The target is a GIY-YIG domain-containing protein from Enterococcus cecorum.

Target sequence: MDKFSEKSLLSLGKFYVYALIDPRSNAIFYIGKGTKNRVFEHEKESLTSPDSEKLKLQIISEIHAAGLEVRKIIINSNLTEAQAFAAEASLINAFNYVNDIKSTNIVSGHHSSGALTVEEFE

Starting minibinder: MDEESREIVLFVLQKIAQSPLLNEQVLRFLVLFLAQKLGVPPSEVIEVFKENSSDFGLGDIKFDFNDDFEIQ

Modelled complex:
Amino acid sequence: MDKFSEKSLLSLGKFYVYALIDPRSNAIFYIGKGTKNRVFEHEKESLTSPDSEKLKLQIISEIHAAGLEVRKIIINSNLTEAQAFAAEASLINAFNYVNDIKSTNIVSGHHSSGALTVEEFE
Amino acid sequence: MDEESREIVLFVLQKIAQSPLLNEQVLRFLVLFLAQKLGVPPSEVIEVFKENSSDFGLGDIKFDFNDDFEIQ
Repeated sequence: MDKFSEKSLLSLGKFYVYALIDPRSNAIFYIGKGTKNRVFEHEKESLTSPDSEKLKLQIISEIHAAGLEVRKIIINSNLTEAQAFAAEASLINAFNYVNDIKSTNIVSGHHSSGALTVEEFE
Repeated sequence: MDEESREIVLFVLQKIAQSPLLNEQVLRFLVLFLAQKLGVPPSEVIEVFKENSSDFGLGDIKFDFNDDFEIQ
């Protein structure tokens, strides 16, 4: 699926907040806000995107190489722009907080001082 | 779940409970998100939410996500 039906667009309202999920691991890897078909546009974006989206695009490329599609969920809908912005910010802050505490995978996995991910430590 | 993971779940619940946009759909997403990031079953996250829901003004929210809890 690469776009919503007109019925779905009406039920979503002006703004919504969503997550992208890797179907290989069931891992949530991106949180965003959007209008209309925004949630489907990530799979079309080029690899020339900013560094903050580079990991997102790498994950999407790996999903496609496995012959799969990114899974998408709508977290909240029928939002004003101000509401969508606030909801997205709150969810991203929670996401980043957990990543910072549990980011031992990132820091440990490639740290030159020999730090290891939780998985590698075992 | 270990104590570190429980504290993270509680901290996220506390932060989100202050939001005026909190509803069942957002809490369902948070269960999925926390379970994934912490490496625990969603049911353990739900249990922490249930145990603390009244402390955060969430006592009326139903936490029966297990029946509809599919993210595949």

All structures and effects below are computed rather than measured, and come from comparing modelled complexes.

## Design 1: S5E+L21H

S5E falls in the binder's first helix and L21H in the following loop. The starting design, the initial incumbent, has no reliable placement on the target, so neither old residue has assignable contacts. Predicted binding is essentially unchanged, and the incumbent stays. His21 rests against target Gln83, while Glu5 finds no lasting partner.

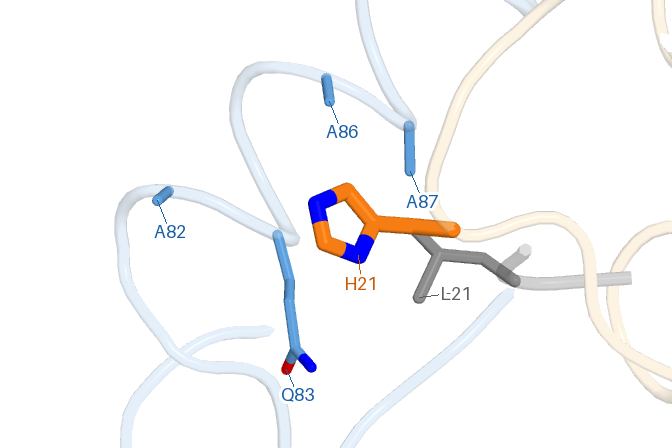
L21H beside target Gln83, Ala86 and Ala87, with the old side chain gray, the new one orange and target residues blue. In every panel, a dashed line is a polar contact in that particular model; the discussion ignores those that don't recur across predictions.

## Design 2: F29H

This swap puts a smaller, polar ring in the binder's second helix, where Phe29 has no dependable contacts in the unplaced incumbent. It is predicted to impair binding and is dropped. The variant cannot be placed reliably either, so contacts offer no explanation.

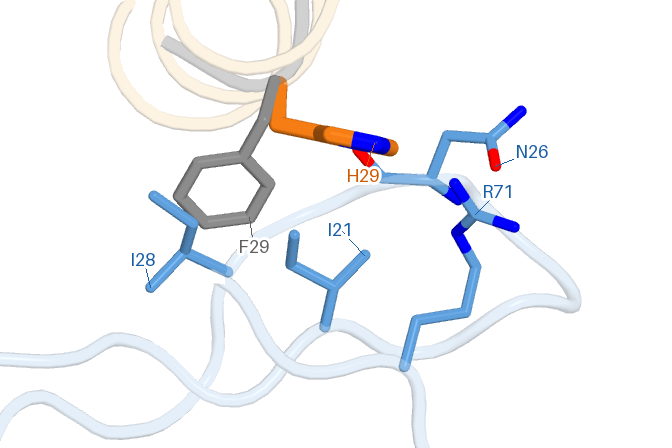
F29H near target Ile21, Asn26 and Ile28, with the old binder overlaid on the new pose.

## Design 3: L21T

Binder Leu21, in the loop and without defined contacts, becomes threonine. The swap is predicted to improve binding, giving a new incumbent. Thr21 packs against target Leu79 and Gln83, and its backbone hydrogen-bonds to target Asn76. A short, branched side chain may fit here better than leucine or histidine.

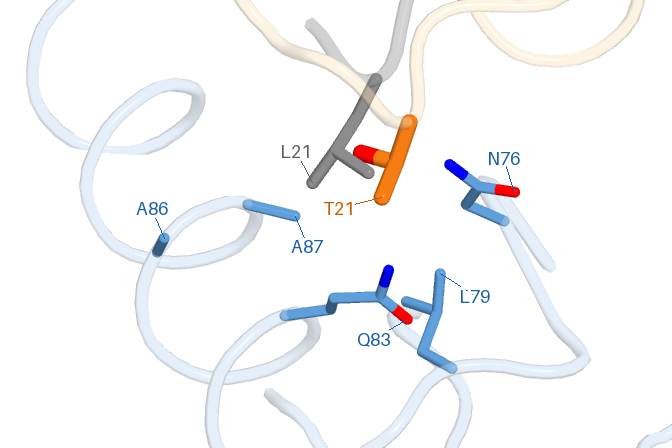
L21T with target Asn76, Leu79 and Gln83.

## Design 4: V26I+F33M

In the binder's second helix, Val26 touches target Ile75 and Asn76, and Phe33 lies against target Ile28, Phe95 and Val98. Together the swaps are predicted to improve binding, and both are kept.

Ile26 retains only Asn76, while Met33 exchanges Val98 for target Ala94. The binder's loop also resettles: Ser19 hydrogen-bonds to target Ser90, Pro20 meets target Ala86, and Thr21 gives up Asn76 and Leu79 for a hydrogen bond to the target's Gln83 backbone. Binder Gln25 loses its bond to the target's Ile74 backbone. Flexible methionine may let the helix seat better, but neither swap is tested alone.

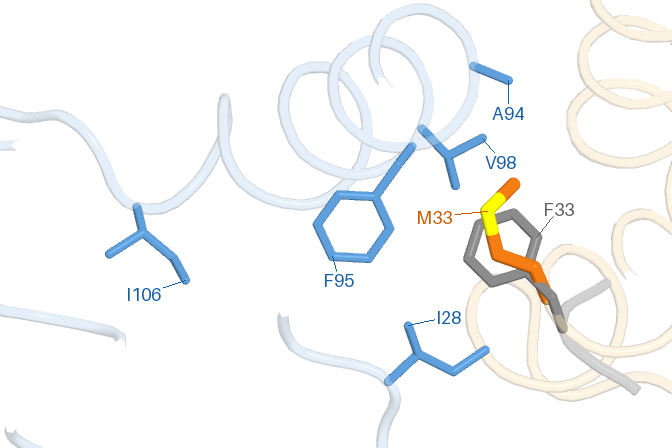
F33M among target Ile28, Ala94, Phe95 and Val98.

## Design 5: E4K+L34K+K37A+L38F

Binder Glu4, Leu34 and Leu38 only graze target Ile101, Val98 and Lys102, respectively. Binder Lys37 packs against target Phe95 and Val98 and hydrogen-bonds to Asn99. The set is predicted to impair binding severely and is discarded. No reliable placement survives. Alanine cannot replace lysine's long chain or polar tip, a plausible cause, though the other swaps may contribute.

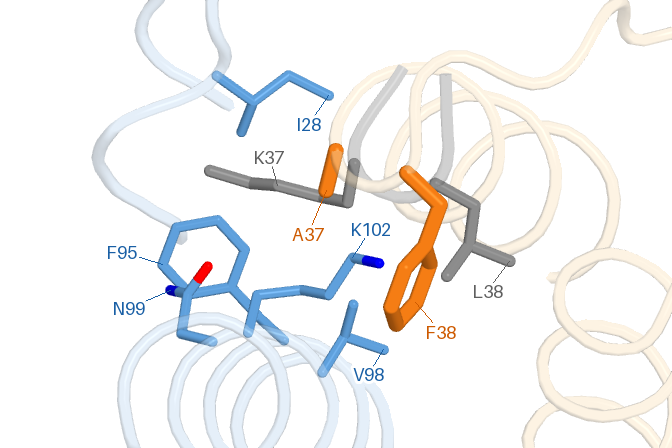
K37A and L38F near target Val98, Asn99 and Lys102, overlaid on the earlier pose.

## Design 6: S19A+Q25D+L32Y+M33L

Binder Ser19 hydrogen-bonds to target Ser90, Gln25 brushes target Ile75 and Asn76, Leu32 has no stable partner, and Met33 covers target Ile28, Ala94 and Phe95. These swaps are predicted to impair binding greatly, so the incumbent stands.

Tyr32 gains packing on target Ile28 and a bond to the target's Asn26 backbone, and Asp25 remains marginal. However, Ala19 cannot bond to Ser90, Leu33 misses Ala94, and binder Thr21 loses its Gln83 bond. The losses probably outweigh the additions.

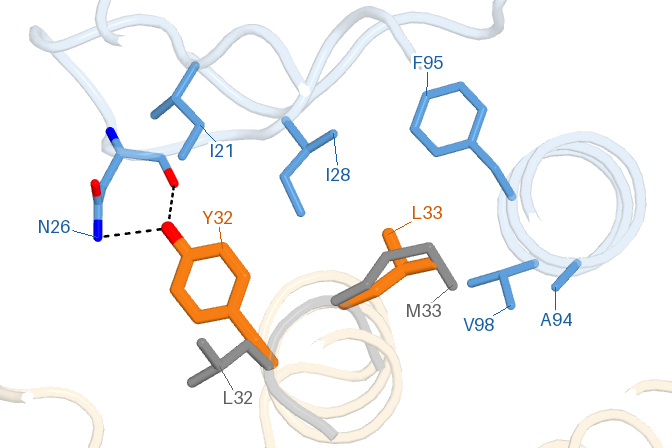
M33L and L32Y with target Asn26, Ile28, Ala94 and Phe95.

## Design 7: Q36Y

Gln36, in the binder's second helix, hydrogen-bonds to the backbone of target Asn26 and Ile28 and packs against Ala27. Tyrosine is predicted to impair binding sharply and is not kept. It bonds to the backbone of target Ser25, Asn26 and Ala27, but binder Thr21 loses its Gln83 bond and its packing on target Ala87. Accommodating the ring may pull the distant loop out of position.

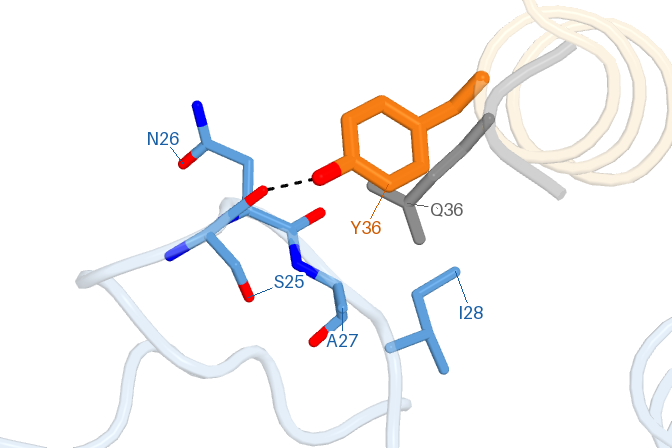
Q36Y alongside target Ser25, Asn26, Ala27 and Ile28.

## Design 8: I26P

Binder Ile26 sits early in the second helix, against target Asn76. With proline there, predicted binding is far weaker, and the incumbent remains. The complex loses its defined arrangement. Proline's constrained backbone and missing amide hydrogen may distort the helix.

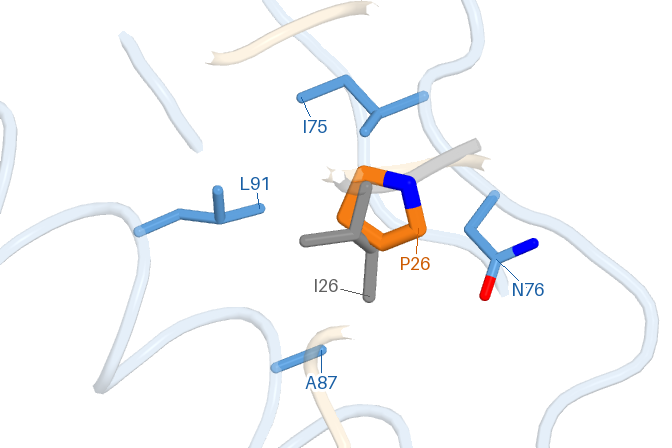
I26P near target Ile75 and Asn76, overlaid on the earlier pose.

## Design 9: F11K+K15I+I16A+Q25D

In the binder's first helix, Phe11 touches target Tyr97 and Phe121, Lys15 has no stable partner, and Ile16 touches target Ser90. Binder Gln25 skims target Ile75 and Asn76. The combination is predicted to improve binding and becomes the incumbent.

Ile15 packs against target Asn93, Ala94 and Tyr97, and Asp25 packs against and hydrogen-bonds to Asn76. Lys11 keeps only Tyr97, and Ala16 scarcely reaches Ser90. Binder Ser19 redirects its bond to the target's Ala86 backbone, while binder Gln36 and Lys37 lose packing on target Ala27 and Phe95, respectively. The new hydrophobic patch and polar anchor may explain the gain, but no swap is isolated, and Q25D also appeared in design 6.

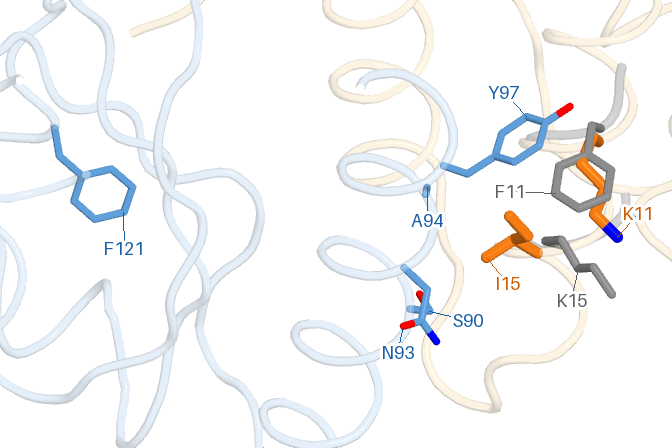
K15I and F11K with target Asn93, Ala94, Tyr97 and Phe121.

## Design 10: E3K

The charge is reversed at binder Glu3, a first-helix residue with no persistent target contact. Predicted binding holds level, and the swap is not adopted. Lys3 is equally unengaged; binder Lys37 regains target Phe95 without evident benefit.

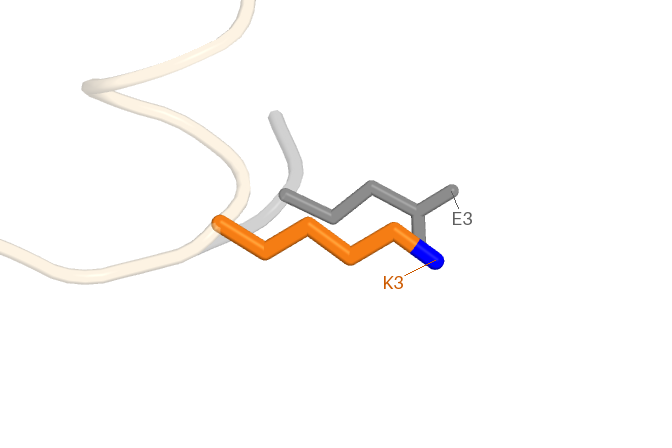
E3K, with no target residue close enough to draw.

## Design 11: Q18E

Binder Gln18, at the end of the first helix, has no lasting target partner. Glutamate makes no appreciable difference to predicted binding, leaving the incumbent in place. Its charge likewise stays clear of the interface.

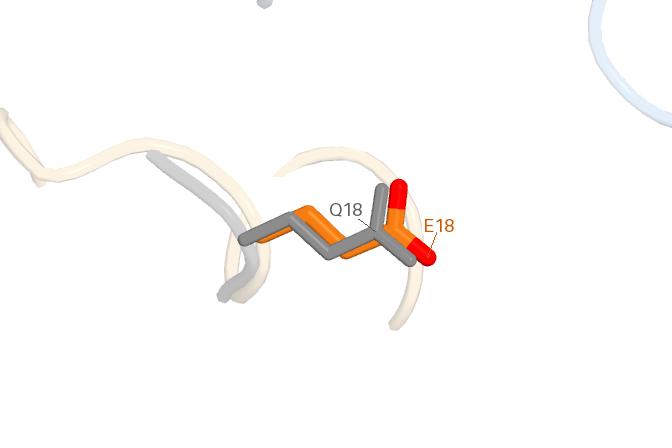
Q18E, with no target residue within drawing range.

## Design 12: I8E+A16L+T21Y+N23S

Binder Ile8 packs against target Tyr97 and Ile101, and Ala16 grazes target Ser90. In the loop, Thr21 touches target Gln83 and Ala87 and bonds to the Gln83 backbone, while Asn23 bonds to target Asn76. This design is predicted to impair binding heavily and is set aside.

Glu8 adds a bond to Tyr97, Leu16 remains peripheral, and Ser23 keeps Asn76. Tyr21 packs against target Leu79 and Gln83 but lacks threonine's bond. Binder Ile26 and Leu30 gain packing, whereas Phe29 loses target Ile31 and Lys37 its bond to target Asn99. A bulky ring in the loop may reseat the second helix, though the swaps cannot be separated.

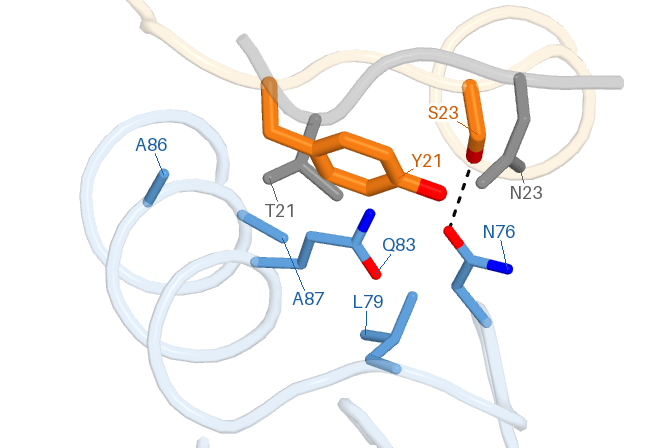
T21Y and N23S with target Asn76, Leu79, Gln83 and Ala87.

## Design 13: F56Y

Phe56, in the binder's third helix, makes no consistent target contact. Adding a hydroxyl is predicted to be neutral, and the incumbent is retained. Tyr56 also lies outside the interface.

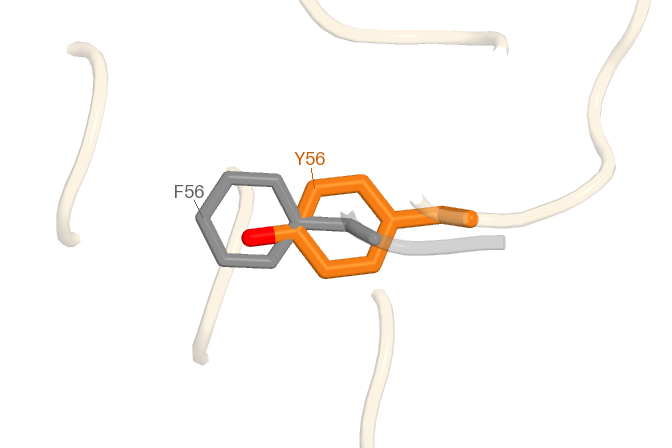
F56Y, with no target residue near enough to show.

## Design 14: S53L+G59E

Neither binder Ser53, in the third helix, nor Gly59, in the next loop, engages the target steadily. The pair leaves predicted binding about the same and is not carried forward. Both replacements remain without target partners.

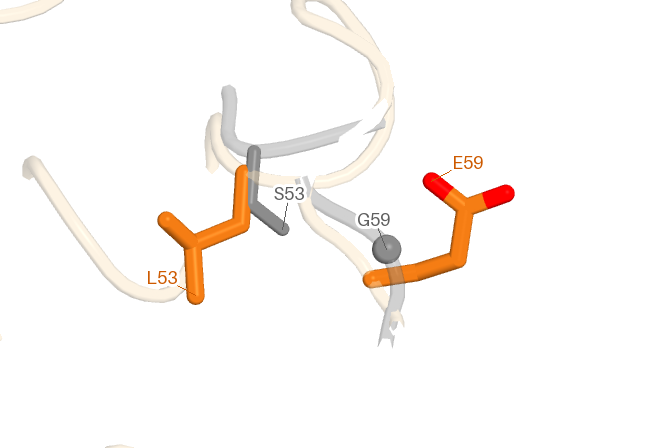
S53L and G59E, with no target residue close enough to appear.

## Design 15: E4G+I8Y+S19Q+I26F

Binder Glu4 brushes target Ile101, Ile8 packs against target Tyr97 and Ile101, Ser19 bonds to the target's Ala86 backbone, and Ile26 touches target Asn76. Predicted binding falls steeply, so the incumbent holds. The variant has no dependable placement. Three larger side chains may crowd the interface, and glycine may loosen the first helix.

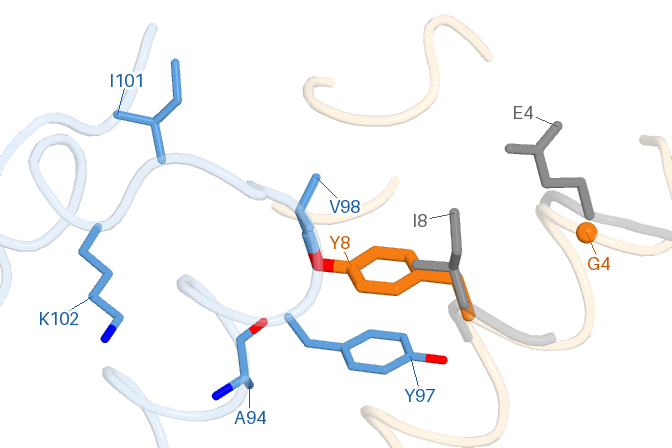
I8Y and E4G near target Tyr97, Ile101 and Lys102.

## Design 16: E4D+I15L+F29V+E70I

Binder Phe29 fills a hydrophobic pocket formed by target Ala19, Ile28, Ile31, Ile73, Ile75 and Leu91. Binder Ile15 covers target Asn93, Ala94 and Tyr97, Glu4 grazes target Ile101, and Glu70 is unengaged. The swaps are predicted to impair binding markedly, and none is kept.

Val29 reaches only Ile75, Leu15 only Tyr97, and Asp4 and Ile70 nothing consistently. Binder Ile26 gains Leu91, but Ser19 and Thr21 lose their bonds to the target backbone. An underfilled pocket is a likely contributor.

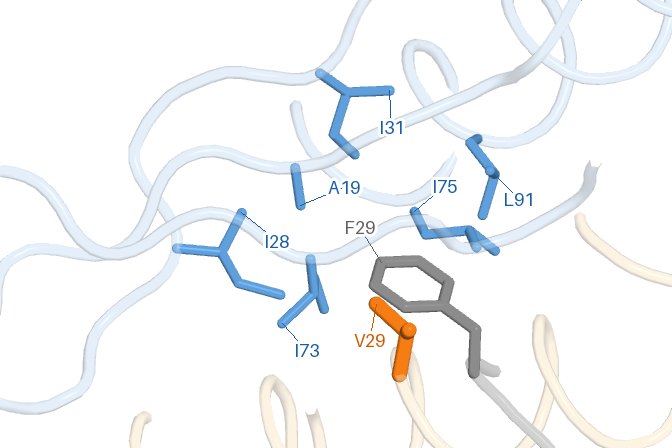
F29V among target Ile28, Ile31, Ile73, Ile75 and Leu91.

## Design 17: K11R+N23D+F29M+L34I

Binder Lys11 touches target Tyr97, Asn23 bonds to target Asn76, Phe29 occupies the pocket, and Leu34 skims target Val98. A large loss of binding is predicted, and the incumbent stays.

Arg11, Asp23 and Ile34 preserve their predecessors' contacts, but Met29 reaches only target Ile28 and Ile75. The binder shifts, gaining some packing elsewhere while losing both loop bonds to the target backbone and Ile8's contact with Tyr97. Methionine, though hydrophobic, probably cannot fill the pocket as a flat ring does.

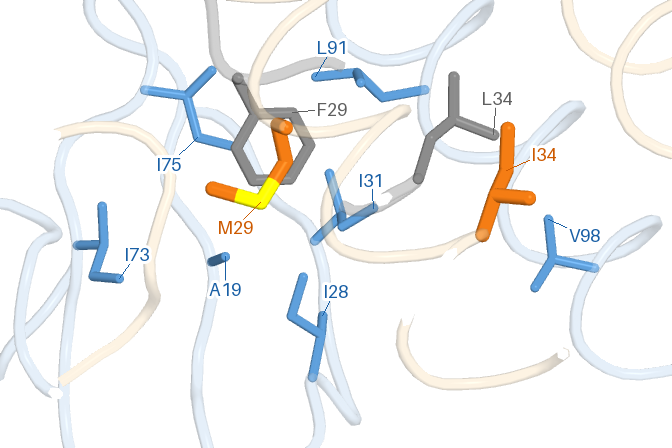
F29M and L34I with target Ile28, Ile75, Leu91 and Val98.

## Design 18: D68K

Asp68, in the binder's C-terminal tail, has no stable target partner. Reversing its charge has little predicted effect on binding, and the swap is not retained. Lys68 forms no lasting contact either.

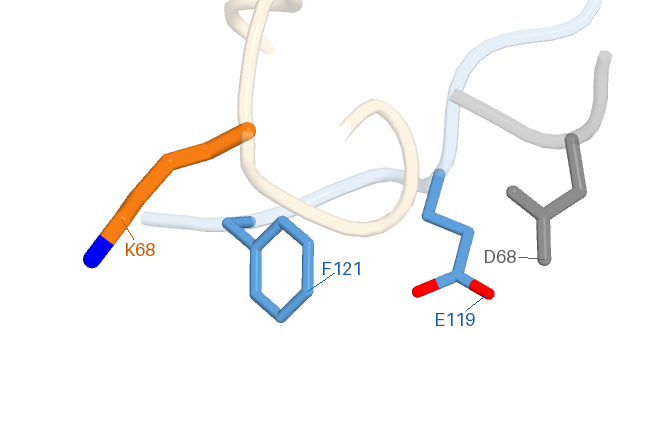
D68K near target Glu119 and Phe121, with the old binder overlaid on the new pose.

## What the predictions favor

Design 9 is the best overall, carrying F11K+K15I+I16A+L21T+Q25D+V26I+F33M. It has a well-defined modelled interface and is predicted to bind far better than the start.

Final sequence: MDEESREIVLKVLQIAAQSPTLNEDILRFLVLMLAQKLGVPPSEVIEVFKENSSDFGLGDIKFDFNDDFEIQ

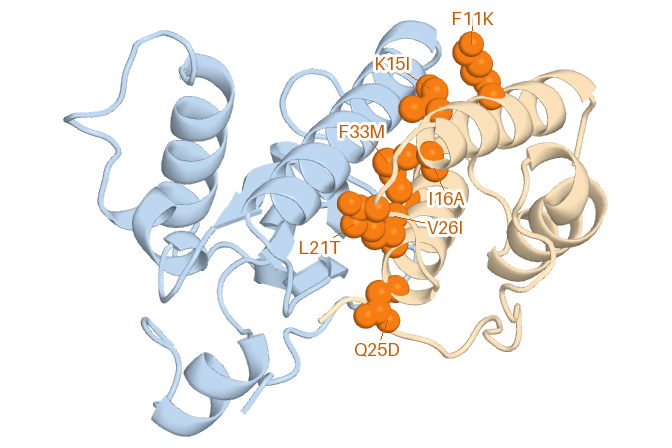
The final complex, with the target pale blue, the binder pale orange and side chains that differ from the start as orange spheres.

The predictions favor a nonpolar aromatic ring at binder position 29, filling the target's isoleucine-rich pocket, flanked by hydrophobic Ile26, Leu30 and Met33. Every design with histidine, valine or methionine at 29 fares worse, although only histidine is tried alone. On the first helix, binder Ile8, Val12, Ile15 and the chain of Lys11 pack around target Tyr97.

Polar contacts frame this core. Small hydroxyl-bearing residues at binder positions 19 and 21 bond to the target backbone at Ala86 and Gln83; the Thr21 bond is absent from every strongly impaired design that can still be placed. Binder Asn23 and Asp25 engage target Asn76, while the long side chains of binder Gln36 and Lys37 reach the target's Asn26 backbone and Asn99, respectively.

The models argue against proline at binder position 26, tyrosine at 36 and, less certainly, bulky loop residues or a shortened side chain at 37. Swaps away from the interface, at binder positions 3, 18, 53, 56, 59 and 68, offer no predicted gain.